# Fitting a minibinder to an actinomycete secreted protein

A loop-borne tryptophan marks the binding site on the target, a secreted protein from Actinomycetes. Around it lie phenylalanines, prolines and acidic side chains, mostly also in loops. A 63-residue minibinder meets this surface with two helices.

Target sequence: MPLGKPAAARAHPAPERLPLLLLDVDGVLNPFAARDCPEGYREHGFFPGEEPPVRLCDAHGPWLADLGREFELVWATGWEDQANTFITPVLNLPTLPVVRFPPVPFDPAEKVPAIDAFAGDRPAAWVDDAHTPEALAWARSRTAPTLLVTTDPARGLTADMIQELLCWRGSLEGTGR

Starting binder: MKITEEELLEFFRSELKKAIDKVLNDGSLSEEEKQEKIEMSKLHYSRLHFLAFYEIFIKGKLQ

A model of the two together, with the target as the first chain:
């Protein structure tokens, strides 16, 4: 259904697709590196047996829902579909799109080609605790606006980072982009 | 301490392979149970690899 490419005379600018917000889980929503479960977090034993509990903060649900008015939220995590199985329901989010990565285990730098392909020419913000040199180079080389928000995995996603994302989002509107 | 990023990745790939082999050789499991355990093993070792990667290659650079 490809077709015609001519619509020049009628170009209402294509409806702006929202910028992407690419989210990791561990280190971002789960502060695994904190010695004790931080205040405001609850431990979830999704996996019986030896795996440590996953620490999640209910307040992140409303924060991310609010961001969902300004961004298209996407899981960019080695959890892949399991993020929607286990994490999304706790945070009361709708099912999110998922970036597909190479088969696990994979080198964190390998997130970059997959994220690049998913993002295309869209503005994108990427929240992760482990932005590798490849991720930094990728962000600097993109023509589209790109923001990396690197968390401390002992604290995870903070209110200051939400504000940083919103300020960045607003800067896209102010430039007419 | 001299481990490289490639050596760390190979260690976790090897551990995952061992875990999968044990599941495949467990005669008490149905095929559905084997597949479920294999998927959870993949998640487990992926998470352990990323956590170790942070501790070894990211945390040290922040100090």
């Amino acid at each position: 259904m490809p077709l015609g490419k001519p619509a020049a005379a009628r170009a209402h600018p294509a409806p702006e697709r929202l910028p992407l917000l690419l989210l990791d889980v561990d280190g971002v929503l789960n502060p695994f590196a904190a010695r004790d479960c931080p205040e405001g977090y609850r431990e979830h034993g999704f996996f019986p047996g030896e795996e440590p509990p996953v620490r999640l903060c209910d307040a992140h649900g409303p924060w991310l829902a609010d961001l969902g008015r300004e961004f298209e939220l996407v899981w960019a995590t080695g959890w892949e579909d399991q993020a929607n199985t286990f994490i999304t329901p706790v945070l009361n989010l709708p099912t999110l799109p998922v970036v597909r990565f190479p088969p696990v285990p994979f080198d964190p730098a390998e997130k970059v080609p997959a994220i690049d392909a998913f993002a295309g020419d869209r503005p994108a913000a990427w929240v992760d605790d482990a932005h590798t040199p490849e991720a930094l180079a990728w962000a600097r080389s993109r023509t589209a606006p790109t923001l990396l928000v690197t968390t401390d995995p002992a604290r995870g996603l903070t209110a200051d980072m939400i504000q940083e994302l919103l300020c960045w989002r607003g800067s896209l509107e102010g430039t007419g982009r | 301490m001299k481990i490289t990023e490639e050596e760390l990745l190979e260690f976790f790939r090897s551990e995952l392979k061992k875990a999968i082999d044990k599941v495949l050789n467990d005669g008490s499991l149905s095929e559905e149970e084997k597949q479920e355990k294999i998927e959870m093993s993949k998640l487990h070792y992926s998470r352990l690899h990323f956590l170790a990667f942070y501790e070894i290659f990211i945390k040290g650079k922040l100090q």

All structures and outcomes here come from computational prediction and scoring, and none has been confirmed by experiment. Each trial makes its swaps in the current lead, the best binder so far.

## Trial 1: R13K and M40I

Binder R13, in helix 1, hydrogen-bonds to the backbone of target P105, while M40, in helix 2, rests on target F47. With both swapped, the design is far inferior by the score and is dropped. K13 touches P105 without the hydrogen bond, and I40 reaches target F47 and F86. These modest changes do not explain so large a loss.

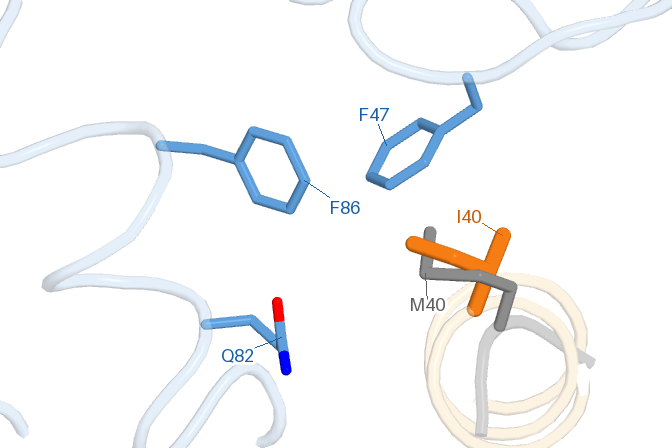
M40I beside target F47, Q82 and F86, with the old side chain gray, the new one orange and target residues blue. Each close-up shows one of several predicted models, with close polar atoms joined by dashes; some don't hold up in repeat predictions, and the text doesn't count them.

## Trial 2: K42V and L43W

In binder helix 2, K42 lies against target V104, and L43 nestles among target F47, W79 and Q82. The modelled interface deteriorates sharply. The variant cannot be placed reliably, so its contacts are unknown. Tryptophan may be too large for the leucine's space, although the swaps are not separated.

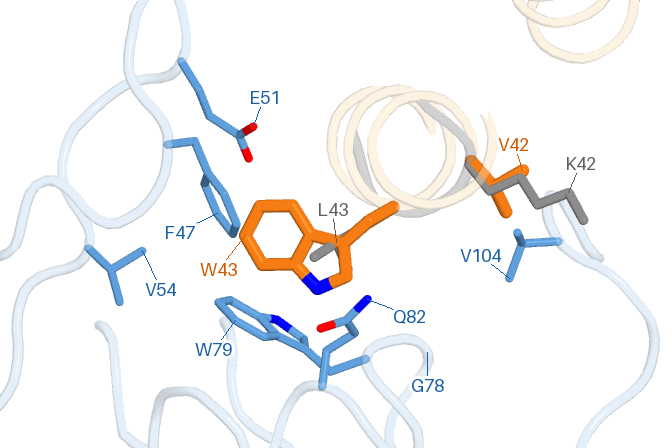
L43W and K42V, overlaid on the earlier pose, near target F47, W79, Q82 and V104.

## Trial 3: L9W and L51Y

Binder L9, in helix 1, touches target P105 and F106, and L51, in helix 2, touches target F32. Enlarging both is expected to reduce affinity greatly. W9 hydrogen-bonds to the P105 backbone and Y51 adds target P52, but binder R13 loses its hold on P105. The tryptophan may be crowding out its neighbor.

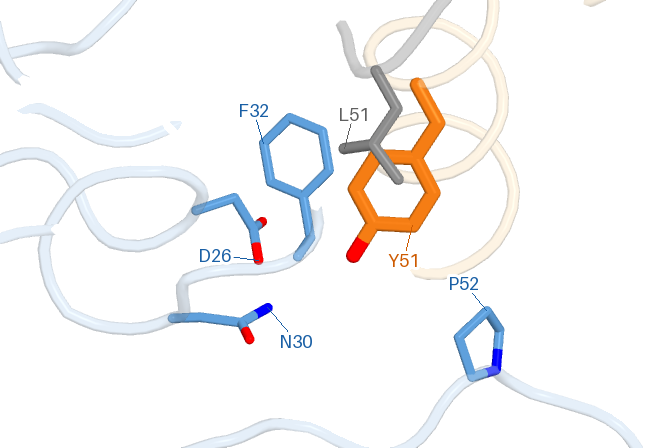
L51Y with target D26, N30, F32 and P52.

## Trial 4: H44E and I58K

Both swaps fall in helix 2, where H44 hydrogen-bonds to target E51 and I58 only grazes target D129 and A130. The variant is inferior by the score. E44 puts a negative charge beside E51, and K58 finds no lasting partner. Repulsion between the glutamates is a plausible cause.

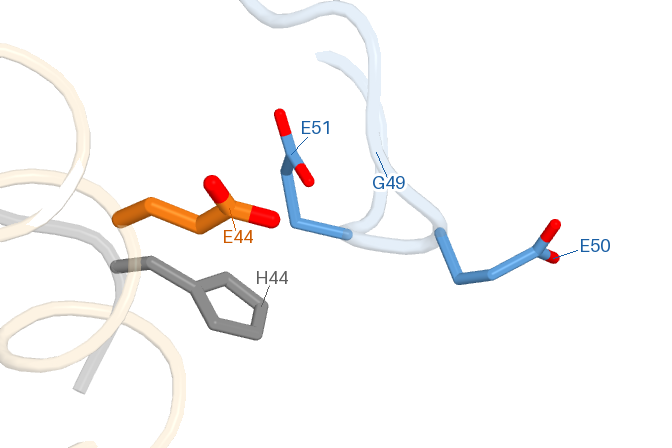
H44E beside target G49, E50 and E51.

## Trial 5: E39A and F53L

On helix 2, E39 has no consistent target contact, while F53 leans on target P108 and T132. The modelled interface improves, and this variant becomes the current lead. A39 brushes target Q82, L53 keeps P108, and binder F50 shifts from target F106 and P108 to D26 and F32. Either that repacking or shedding a negative charge near an acidic site could help.

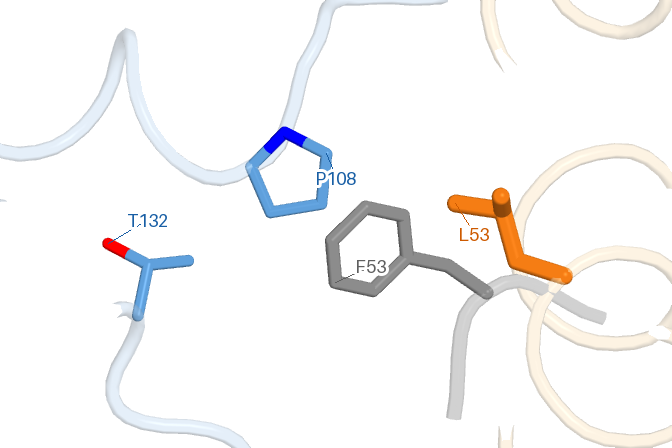
F53L with target P108 and T132.

## Trial 6: S46Y

Binder S46, midway along helix 2, touches only target V104. Tyrosine here is expected to enhance affinity, and it is carried forward. Y46 keeps V104, lies against target G78 and W79, and hydrogen-bonds to the G78 backbone. In this design, the longer reach apparently outweighs the loss of a salt bridge between binder R47 and target D26.

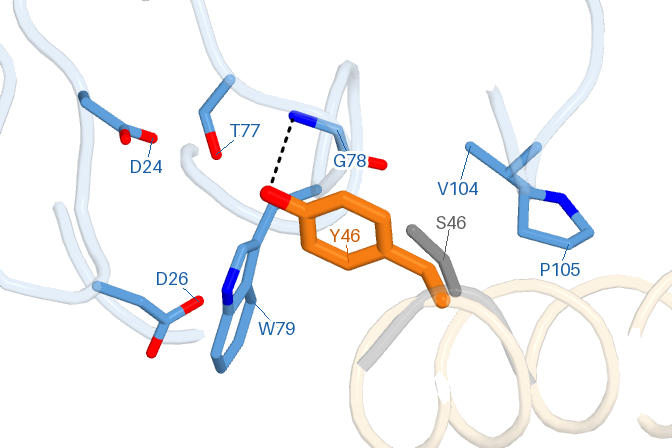
S46Y among target D26, G78, W79 and V104.

## Trial 7: Y54A

Late in helix 2, Y54 covers target F32, A33 and P153. Trimming it to alanine is inferior by the score, so tyrosine stays. A54 retains only F32, which suggests that a large side chain is useful for spanning this nonpolar patch.

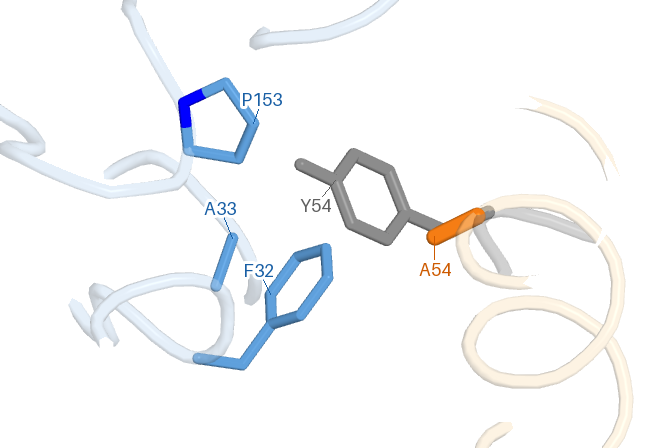
Y54A with target F32, A33 and P153.

## Trial 8: K42M and R47Y

Binder K42 touches target V104. Farther along helix 2, R47 rests on target F47, pairs with target E51 and hydrogen-bonds to the target's P52 backbone. Predicted affinity falls steeply with these swaps, and no dependable binding pose emerges. A rigid ring may not fit where flexible arginine does, though K42M could contribute.

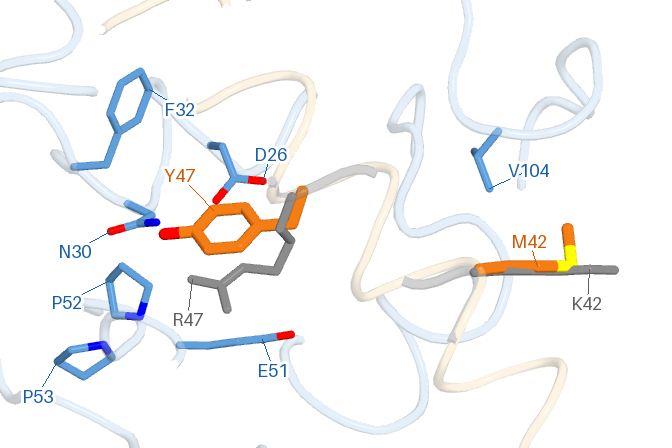
R47Y and K42M, overlaid on the earlier pose, near target D26, E51, P52 and V104.

## Trial 9: R47W and H49V

Binder R47 again starts against target F47, E51 and P52, while its helix 2 neighbor H49 touches target P105. The result is far inferior by the score. The pose is too uncertain to read contacts from. Aromatic bulk at position 47 is again a suspect, but the effect of H49V is not isolated.

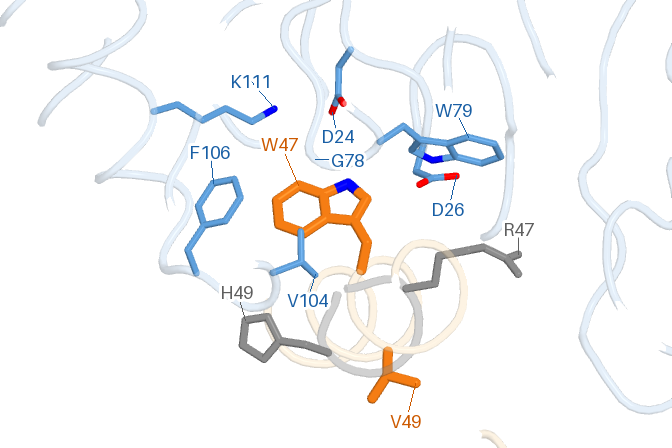
R47W and H49V with target D26, W79, V104 and F106.

## Trial 10: F50K and L51F

In helix 2, F50 sits against target D26 and F32, and L51 against target F32 and P52. The modelled interface improves, and both swaps join the current lead.

K50 forms salt bridges with target D24 and D129 and hydrogen-bonds to the D26 backbone. F51 spreads across D26, F32 and P52, and binder R47 regains its salt bridge with D26. A positive amine probably suits this aspartate cluster better than a phenyl ring does, although the gain belongs to the pair.

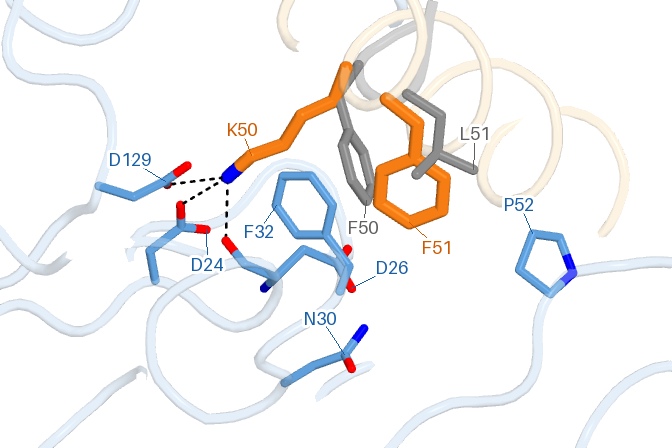
F50K and L51F among target D24, D26, F32, P52 and D129.

## Trial 11: H44R and Y46S

Binder H44 hydrogen-bonds to target E51, and Y46 engages target G78, W79 and V104. Expected affinity is about the same, so the current lead stands. R44 makes a salt bridge with E51, while S46 keeps only V104. Either the new bridge offsets the missing ring, or tyrosine matters less than when it was introduced.

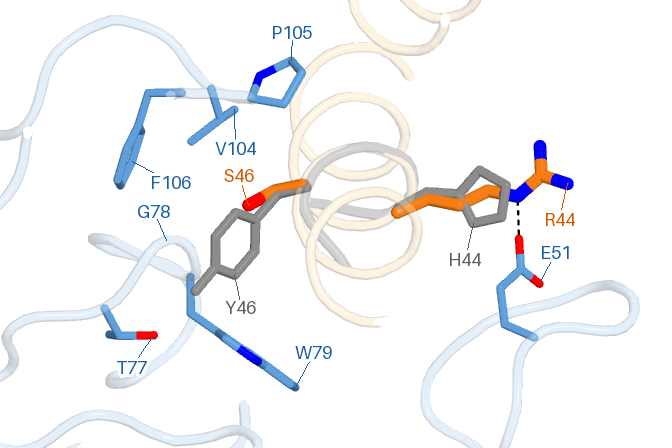
Y46S and H44R with target E51, G78, W79 and V104.

## Trial 12: L16K

Binder L16, in helix 1, skims target V104 and P105. The swap is neutral by the score and is not kept. K16 hydrogen-bonds to the V104 backbone, but at the edge of an interface such a bond may merely replace one with water.

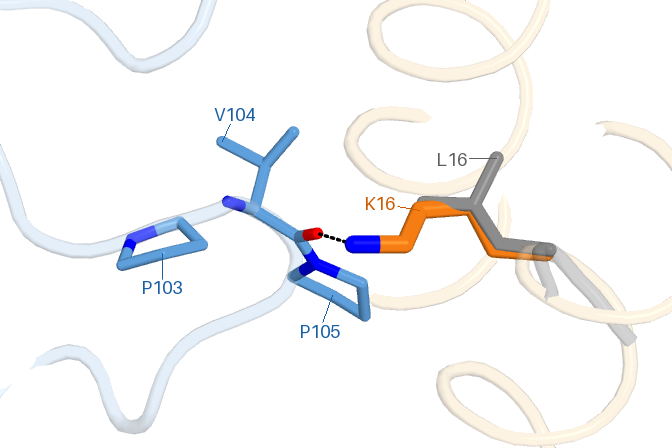
L16K beside target P103, V104 and P105.

## Trial 13: K42G and K50H

Binder K42 rests on target V104, and K50 bridges target D24 and D129. The modelled interface holds level, leaving the current lead in place. G42 scarcely reaches V104. H50 loses the salt bridges but hydrogen-bonds to D129 and stays against target D26 and F32, so a polar hydrogen-bond donor may suffice here.

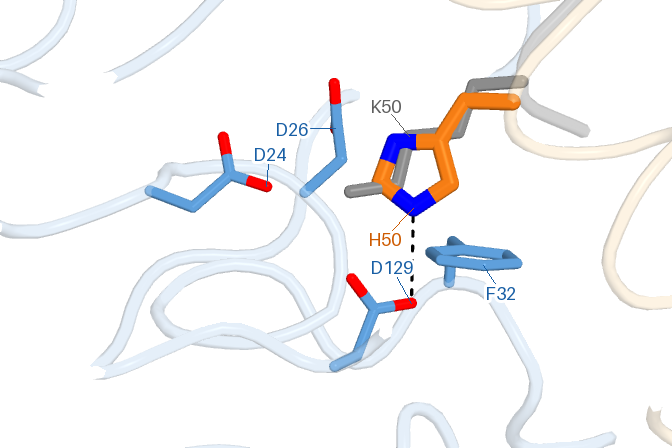
K50H with target D24, D26, F32 and D129.

## Trial 14: M40V

Binder M40 now contacts target F47, Q82 and F86. Shortening it leaves predicted affinity essentially unchanged, and methionine is retained. V40 touches only F47, implying that the reach to Q82 and F86 adds little.

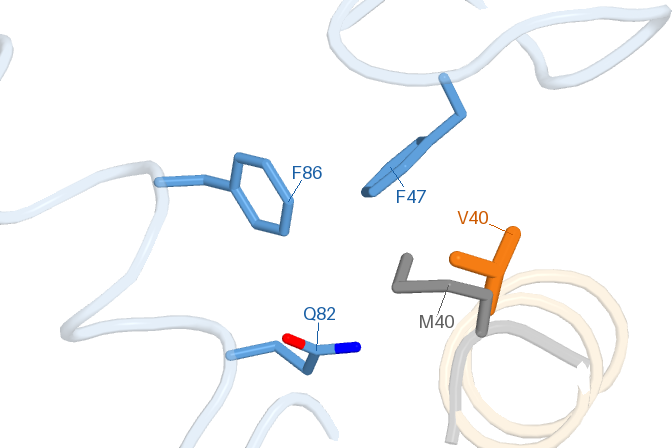
M40V with target F47, Q82 and F86.

## Trial 15: H44R

Binder H44, the hydrogen-bond partner of target E51, is now swapped alone. The variant is comparable by the score and is set aside. R44 forms a salt bridge with E51 to no evident benefit. This suggests that arginine was not masking a loss in trial 11, and that binder Y46 has become less important.

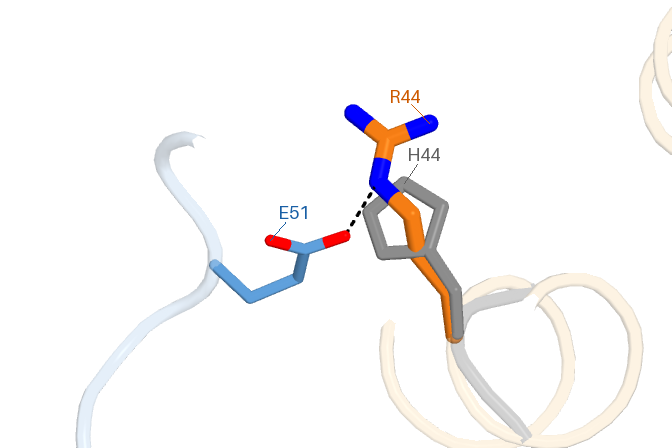
H44R beside target E51.

## Trial 16: R13K and R47I

Binder R13 holds the backbone of target P105 and pairs with target E110, while R47 engages target D26, P52 and W79. The modelled interface fares about as well as before, and neither swap is adopted. K13 keeps only its packing against P105. I47 settles on target F47 and W79, and binder H44 and L48 gain contacts with target F47 and P52, respectively. Nonpolar packing may compensate for the lost polar bonds.

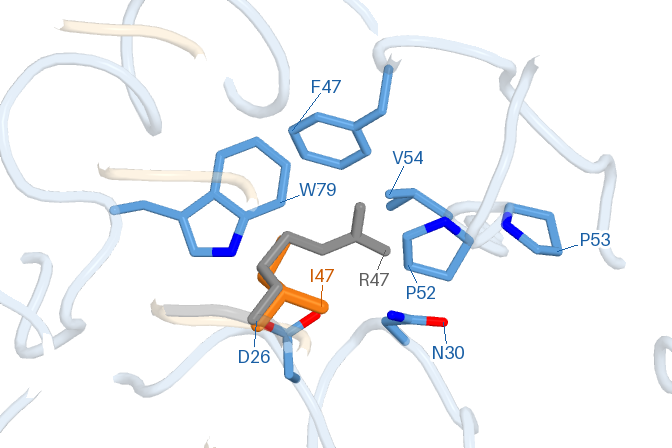
R47I among target D26, F47, P52 and W79.

## Trial 17: R47P and F51I

Binder R47 meets target D26, P52 and W79, and F51, one turn along, covers target D26, F32 and P52. These swaps are expected to reduce affinity severely. P47 makes only glancing contact with D26, and I51 keeps just F32. Proline, lacking a backbone NH, probably disturbs helix 2, and losing the ring may add to the cost.

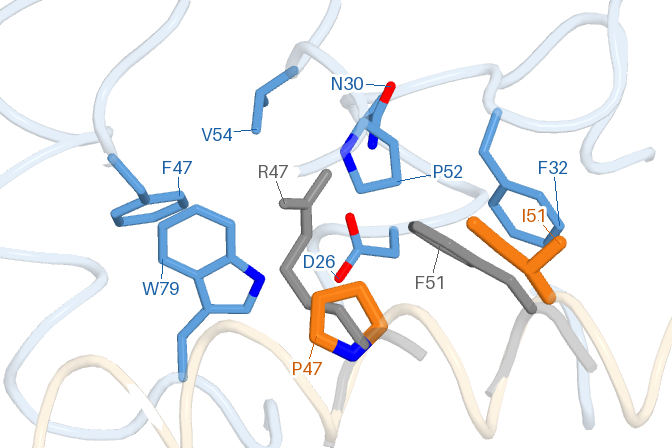
R47P and F51I with target D26, F32, P52 and W79.

## Trial 18: Y46Q and R47I

Binder Y46 and R47 both touch target W79, and they hydrogen-bond to the target backbone at G78 and P52, respectively. The modelled interface deteriorates. Q46 touches target G78 and V104, and I47 touches target D26 and P52, but neither keeps its hydrogen bond or reaches W79. Since each position has tolerated a swap before, releasing W79 from both at once may be the problem.

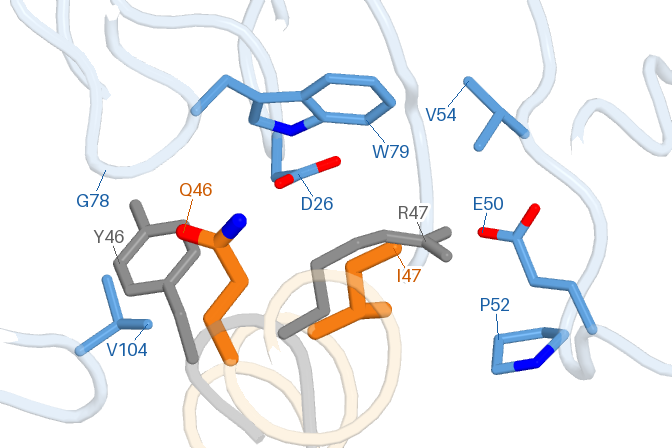
Y46Q and R47I with target D26, P52, G78, W79 and V104.

## The resulting binder

The best design is the one from trial 10, carrying E39A, S46Y, F50K, L51F and F53L. It is far superior to the start by the score, and its interface is predicted with confidence.

Final binder: MKITEEELLEFFRSELKKAIDKVLNDGSLSEEEKQEKIAMSKLHYYRLHKFALYEIFIKGKLQ

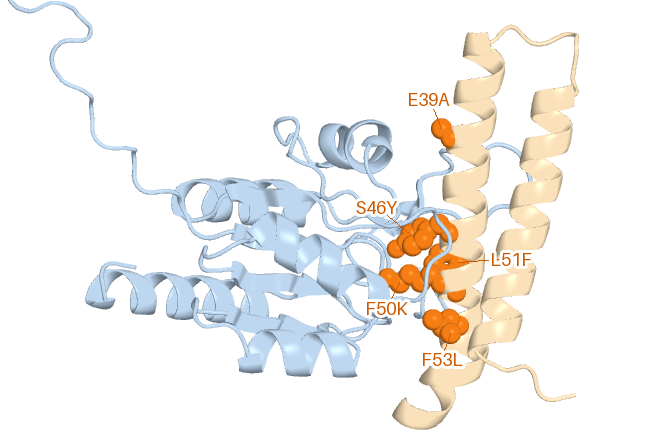
The whole final complex, with the target pale blue, the binder pale orange and side chains that differ from the start as orange spheres.

## What this target wants

The predictions favor a binder whose helix 2 offers polar groups to the target's acids and nonpolar surface to the surrounding rings. Binder position 50 suits a donor, lysine or perhaps histidine, facing target D24, D26 and D129. Nearby, binder F51 and Y54 cover the patch around target F32, and L53 meets target P108.

Around target W79, the favored arrangement is leucine at binder position 43, with further contact from Y46 or from position 47, where arginine fits and isoleucine can be tolerated. Histidine or arginine at binder position 44 complements target E51. From helix 1, L9 and R13 hold the target's P105 loop, while binder positions 16, 40 and 42 allow some variation.

The predictions argue against an acid at binder position 44 and against truncating Y54. They also disfavor tryptophan at 9 or 43, aromatics or proline at 47, and giving up target W79 contact from 46 and 47 together. Apart from Y54A, these cautions are inferred from paired swaps.